# Reshaping a nanobody against an ArsR family regulator

The target is a transcriptional regulator of the ArsR family from an Armatimonadota bacterium. Its binding site combines helical residues T17, A20, K23, A24, Q27, A37, E38 and L39 with loop residues R28, F40, P41 and I42.

Target sequence: MDDASLLKIAKAIADPTRYALLKAIAQREEISCGQLAELFPIAQATVSHHLSQLVDAGLVQMRKHRQHHYFRLRRETVEQFGQNLMESLGGNKEPVTTP

Starting nanobody: EVQLLESGGGLVQPGGSLRLSCAASGRTFDIAAIGWFRQAPGKGREFVATIWWYMDQTYYGDSVKGRFTISRDNSKNTAYLQMNSLRAEDTAVYYCAALPVRKRPLTTSEHYNYWGQGTQVTVSS

The two are predicted to dock like this:
Amino acid sequence: MDDASLLKIAKAIADPTRYALLKAIAQREEISCGQLAELFPIAQATVSHHLSQLVDAGLVQMRKHRQHHYFRLRRETVEQFGQNLMESLGGNKEPVTTP
Amino acid sequence: EVQLLESGGGLVQPGGSLRLSCAASGRTFDIAAIGWFRQAPGKGREFVATIWWYMDQTYYGDSVKGRFTISRDNSKNTAYLQMNSLRAEDTAVYYCAALPVRKRPLTTSEHYNYWGQGTQVTVSS
């Protein structure tokens, strides 16, 4: 993933509420917005807003079934983010040259 | 579905400190909040503190505010109650309880579905 995508994911998880929501999503295979809102001291509209940001960053996948939206963690995105962050900051160092 | 086990109770002198633990097992990802309640002999159950399981948002009873701190370690499925500046009136059986869905107020014991067996805290000289 390019630097723009890397930074988009970093910004999405930097919010404490969004990161807490992401962790709760990760504990299950799939969860609806209503079910997720039952675990938090915030309104369902606020949860929905944060979920849209996680979807836009590619961290969460939304699936619509009838009148309900279901959310799951995109684990491949998290894996790619971790790998690309490591590569960006130190993966390809020059060998140390001694006299 | 959720089992709770308190530990850390005991005898302590006035002004002392004690840390209670509430270990959760079972479907712990279904917990919305963990609360502590206490019951002195001959009295009703009193709200002590509660914390949201996925967020560090906390609430305290007026009698313990500033002296007690509730916290959680989700990696250990455990909530803690740090009790400082203990007084004789803090003597009670302390219960942890789990709330599986958002219900208000969080200070009402009837909203909690799962309960531990309790741990005795005694504050005396």

Numbering is sequential along each chain, not by an antibody scheme, and every replacement is in the binder. All structures and outcomes here are computed predictions, untested by experiment.

## 1. What does D30Y/R104M do?

In CDR1, D30 forms a salt bridge with target R28, while R104 in CDR3 only grazes target P41. The variant scores about level with the start. Neither new residue holds a steady contact, so the salt bridge seems dispensable.

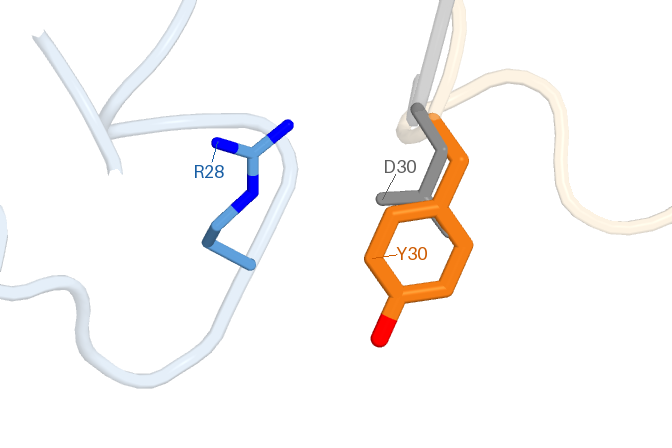
D30Y beside target R28, with the old side chain gray, the new one orange and target residues blue. The close-ups each come from a single predicted structure, whose polar contacts are dashed; the description keeps to bonds found in a majority of the models.

## 2. How does R102N fare?

R102 in CDR3 packs against target E38 and hydrogen-bonds with E38 and the I42 backbone. The score is essentially unchanged. The shorter asparagine only brushes E38, and the contacts do not explain why losing those bonds costs so little.

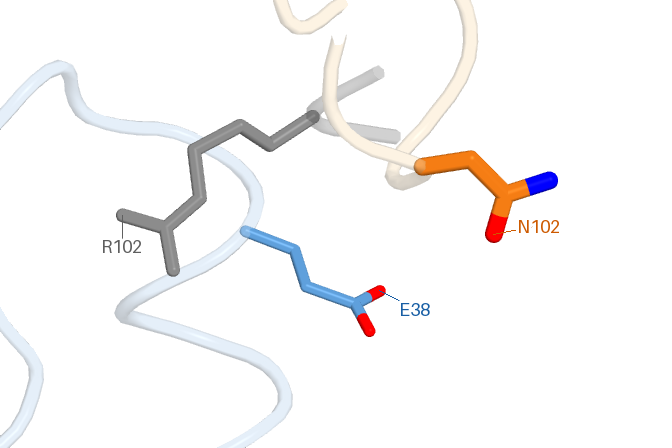
R102N near target E38, with the old binder laid onto the new pose.

## 3. What follows from Y54G?

Y54 in CDR2 rests on target A24, L39 and F40. This variant scores far below the start and has no reliable pose. Glycine has no side chain to cover that hydrophobic patch, which probably anchors the interface.

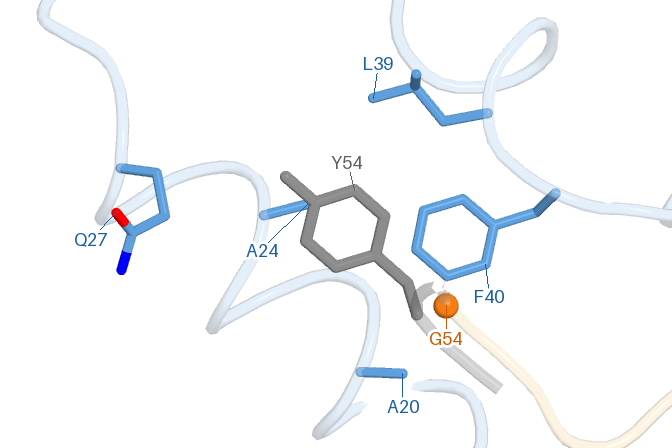
Y54G with target A24, L39 and F40.

## 4. How does D30N/R102K compare?

These replacements alter the salt bridge to target R28 and the hydrogen bonds to target E38 and I42. The variant scores above the start and becomes the best design so far. N30 has no steady partner, but K102 retains backbone pairing with E38 and bonds to the backbones of target A37, F40 and I42. Lysine's amine plausibly suits the carbonyls at this helix end, though neither replacement is tested alone.

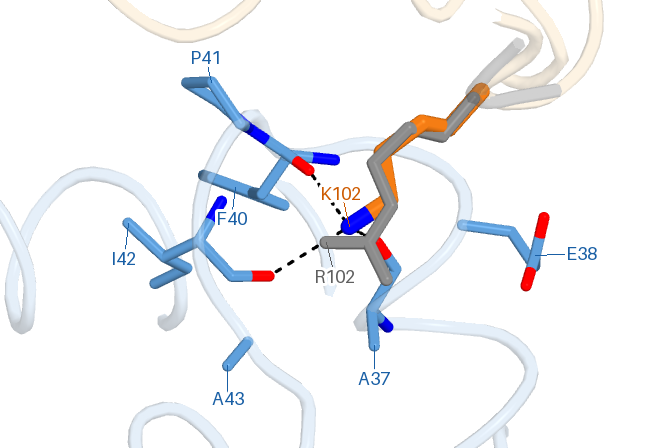
R102K among target A37, E38, F40 and I42.

## 5. What happens with Y54F/K102Y?

Y54 covers the target's hydrophobic patch, and K102 bonds to the nearby target backbone. The pair scores far below the best design so far. F54 reaches target K23 and Q27 but leaves L39, and Y102 loses the bonds to target A37, F40 and I42. Binder W52 also slips off L39 and F40, so the cause could lie in either loop.

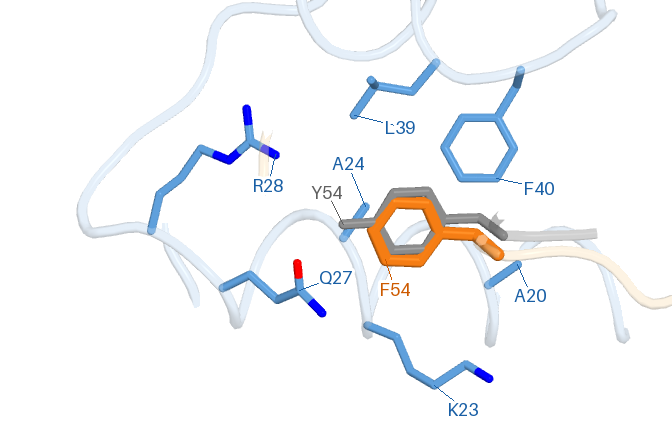
Y54F with target K23, A24, Q27, L39 and F40.

## 6. Does I31V matter?

I31 in CDR1 makes only glancing contact with target L39. The score hardly moves. Valine is just as peripheral, so the missing carbon probably contributed little.

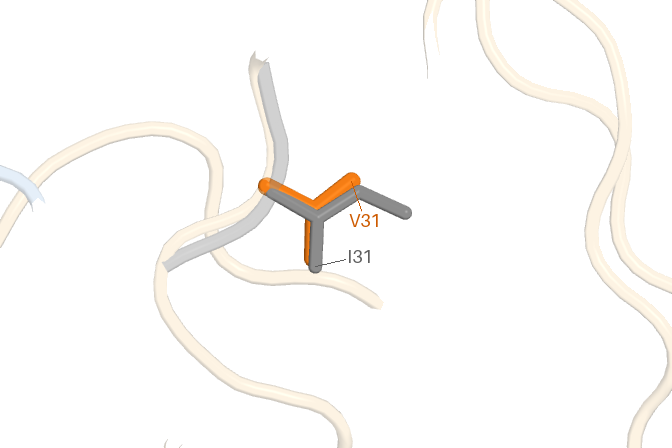
I31V, with no target residue close enough to draw.

## 7. What about Y54V/K102Y?

Again the old residues are the ring on target A24, L39 and F40 and the lysine bonded to the target backbone. The variant scores far below the best design so far. No dependable pose emerges. Valine may be too small for the patch, and tyrosine lacks lysine's charged tip.

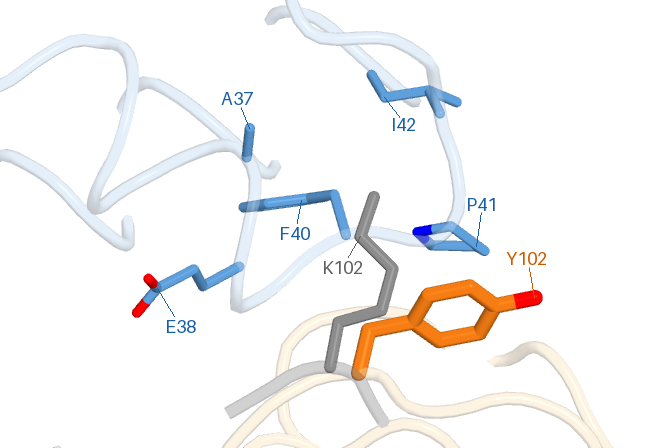
K102Y with target A37, E38, F40, P41 and I42.

## 8. Where does W52Y/T107R land?

W52 in CDR2 spans target L39, F40 and P41, while T107 in CDR3 has no lasting contact. The result scores far below the best design so far. Y52 touches only P41, R107 finds no partner, and binder K102 loses its bonds to target A37 and I42. The more distant R107 might disturb CDR3, but the two effects cannot be separated.

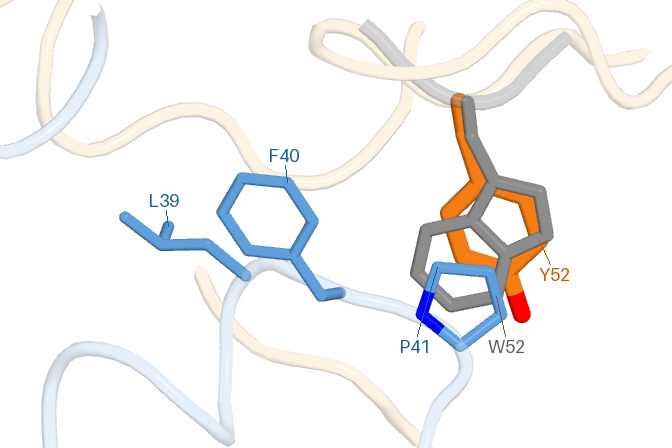
W52Y with target L39, F40 and P41.

## 9. What does W52Y/M55Y change?

W52 and its CDR2 neighbor M55 share target F40 and P41, with W52 also reaching L39. Together the replacements score below the best design so far. Both tyrosines meet F40 and P41, and Y55 adds target T17, but Y52 misses L39. Two rings may fit here less well than a ring beside a flexible methionine.

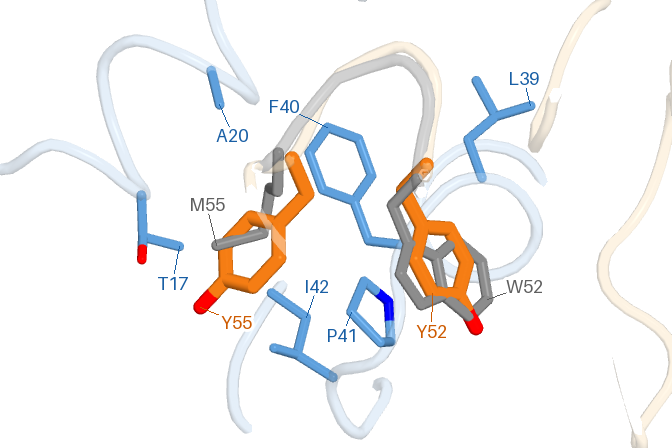
W52Y/M55Y with target T17, L39, F40 and P41.

## 10. How does F29Q/W52Y do?

F29 in CDR1 lies against target Q27 and R28, its backbone bonded to R28, and W52 covers target L39 through P41. This variant scores on a par with the best design so far. Q29 keeps the R28 contacts, and Y52 again misses L39. A new hydrogen bond from binder N30 to R28 may compensate, so tyrosine at 52 is tolerable in some settings.

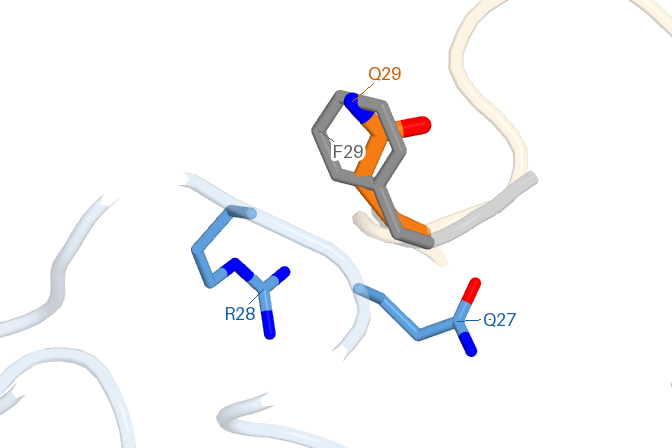
F29Q beside target Q27 and R28.

## 11. What comes of I31F/Y54W?

I31 skims target L39, and Y54 sits on target A24, L39 and F40. The variant scores above the best design so far and takes its place. W54 keeps those partners and adds target K23 and Q27, while binder M55 reaches target T17. F31 stays peripheral, so the broader tryptophan ring is the likelier cause, though it is not isolated.

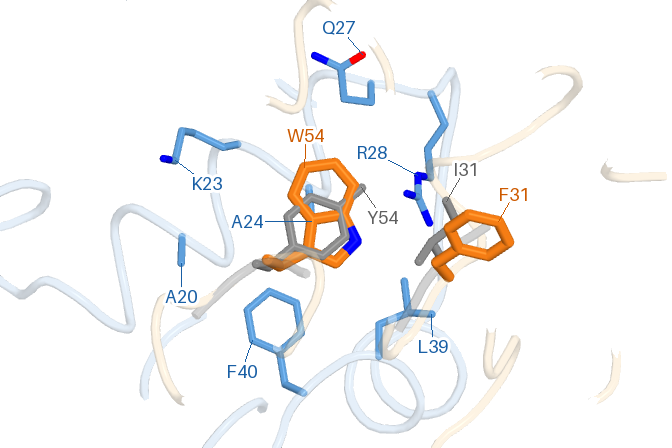
I31F/Y54W with target K23, A24, Q27, L39 and F40.

## 12. What is the effect of W52Y/W54Y?

Between them, the two tryptophans cover target K23, A24, Q27 and L39 through P41. The tyrosine pair scores below the best design so far. Y52 gives up L39, and Y54 gives up K23 and Q27, suggesting that the smaller rings bury too little surface.

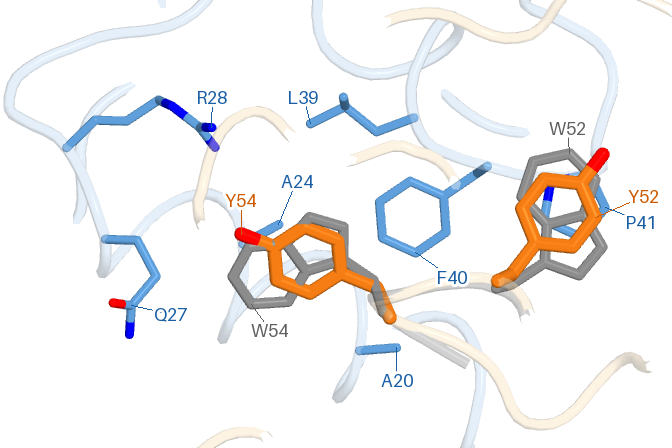
W52Y/W54Y with target A24, Q27, L39, F40 and P41.

## 13. Does N30E make a difference?

N30 now lightly touches target R28 and L39. The score stays about the same. Glutamate makes equally faint contact and forms no salt bridge, so its charge seems to add little.

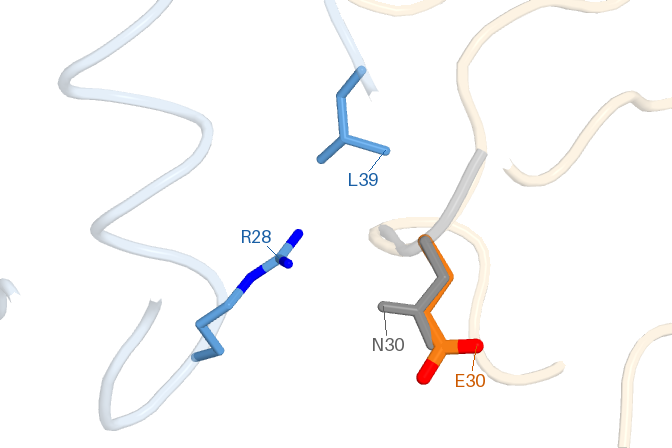
N30E near target R28 and L39.

## 14. How does A32F/W54M turn out?

A32 in CDR1 nestles against target L39, and W54 spreads from the target's K23 helix to F40. This pair scores far below the best design so far, with no trustworthy pose. Phenylalanine may crowd L39, and methionine, though hydrophobic, lacks a broad flat face.

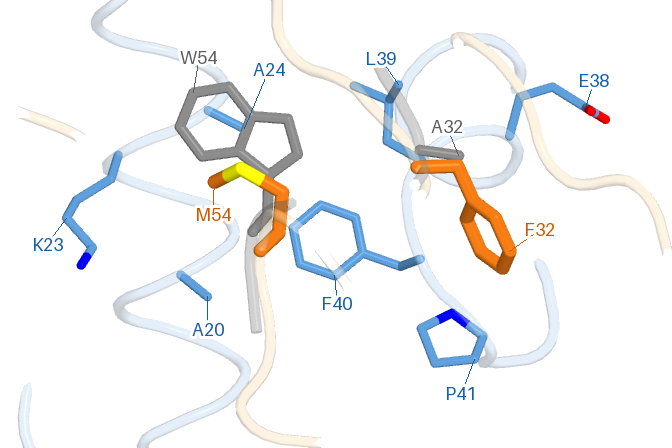
A32F/W54M with target K23, A24, L39 and F40.

## 15. And A32M/W52T?

Both old residues touch target L39, and W52 extends to F40 and P41. The variant scores far below the best design so far. Its placement is uncertain. Methionine may overfill alanine's space, threonine may leave the target loop uncovered, or both.

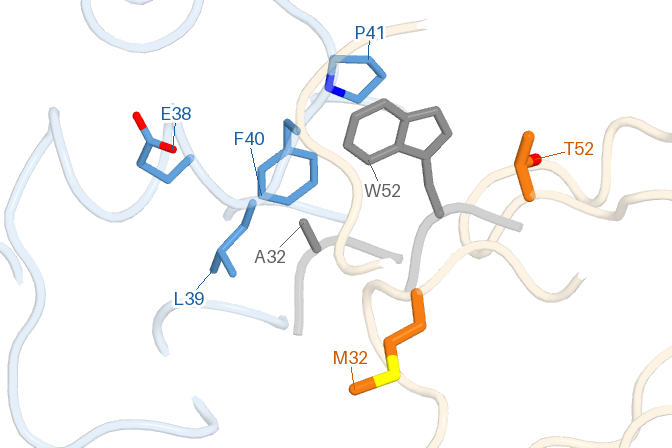
A32M/W52T with target L39, F40 and P41.

## 16. What does D56G do?

D56 in CDR2 has no steady contact with the target. The variant scores above the best design so far and is carried forward. G56 also lacks a partner, but binder N30 settles on target L39, and framework N74 hydrogen-bonds to target K23. This comes despite binder R72 nearing the like-charged K23, binder F29 leaving target R28, and binder Q57 drifting from target P41. Glycine's flexibility may let CDR2 seat differently.

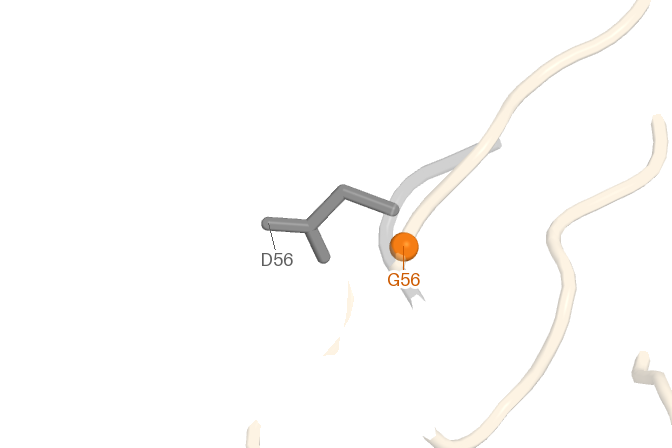
D56G, with no target residue near enough to draw.

## 17. How does F29V/A32N compare?

F29 now just grazes target Q27, while A32 still presses on target L39. The combination scores far below the best design so far. V29 has no steady contact, and N32 keeps L39 and bonds to the target E38 backbone. However, binder W52 loses L39 and F40, and binder V101 loses E38. The larger asparagine may wedge the surfaces apart.

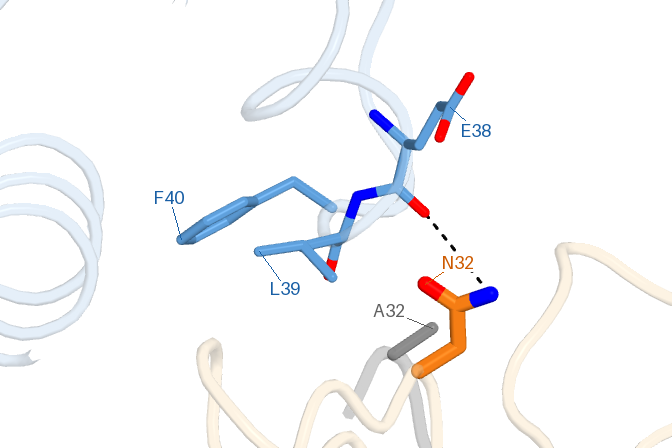
A32N with target E38, L39 and F40.

## 18. What results from W54T/Q57I?

W54 covers target K23, A24, Q27, L39 and F40, whereas Q57 in CDR2 scarcely reaches target P41. The variant scores far below the best design so far and yields no credible pose. Losing the large ring is the likelier cause, as with glycine at 54.

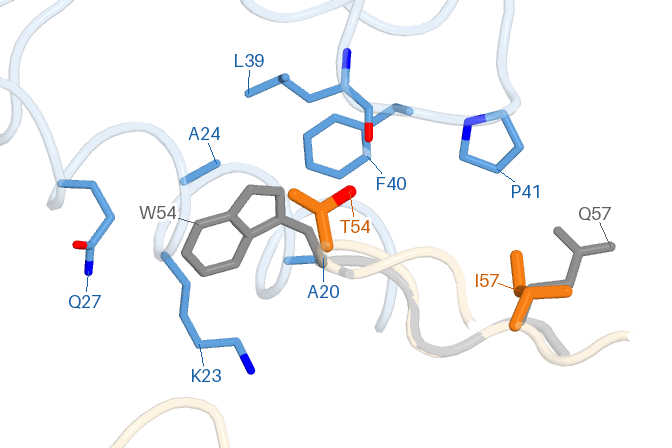
W54T/Q57I laid onto the earlier design's pose, with target K23, A24, Q27, L39, F40 and P41.

## What does this target want from a binder?

The best design overall is variant 16, carrying D30N/I31F/Y54W/D56G/R102K. It scores far above the start, with a confidently predicted interface.

Final sequence: EVQLLESGGGLVQPGGSLRLSCAASGRTFNFAAIGWFRQAPGKGREFVATIWWWMGQTYYGDSVKGRFTISRDNSKNTAYLQMNSLRAEDTAVYYCAALPVKKRPLTTSEHYNYWGQGTQVTVSS

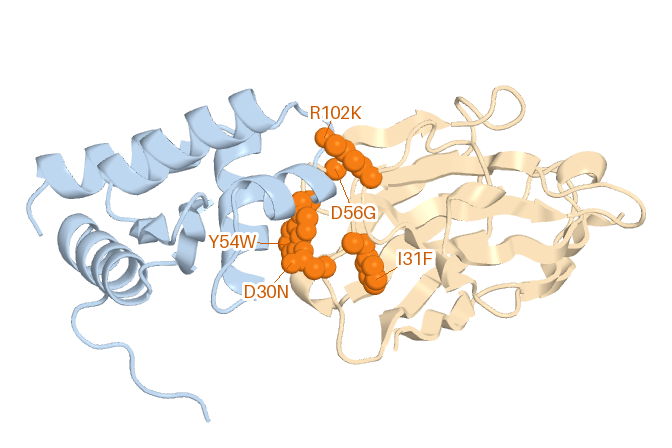
The final complex, with the target pale blue, the binder pale orange and side chains that differ from the start as orange spheres.

The predictions favor broad hydrophobic coverage from CDR2. Binder position 54 needs a large aromatic, preferably tryptophan, over target A24, L39 and F40. W52 and M55 extend that coverage to target P41, although tyrosine at 52 is sometimes tolerated. In CDR3, lysine at 102 is favored for bonding to the backbone of target A37, F40 and I42, with binder V101 against target E38. Glycine at binder position 56 appears to help indirectly, while positions 30 and 31 accept some variety, and a salt bridge to target R28 looks unnecessary.

The predictions argue against non-aromatic residues at binder position 54, threonine at 52, tyrosine at 102 and anything larger than alanine at 32. Apart from Y54G, these warnings come from paired replacements, so the blame may be shared.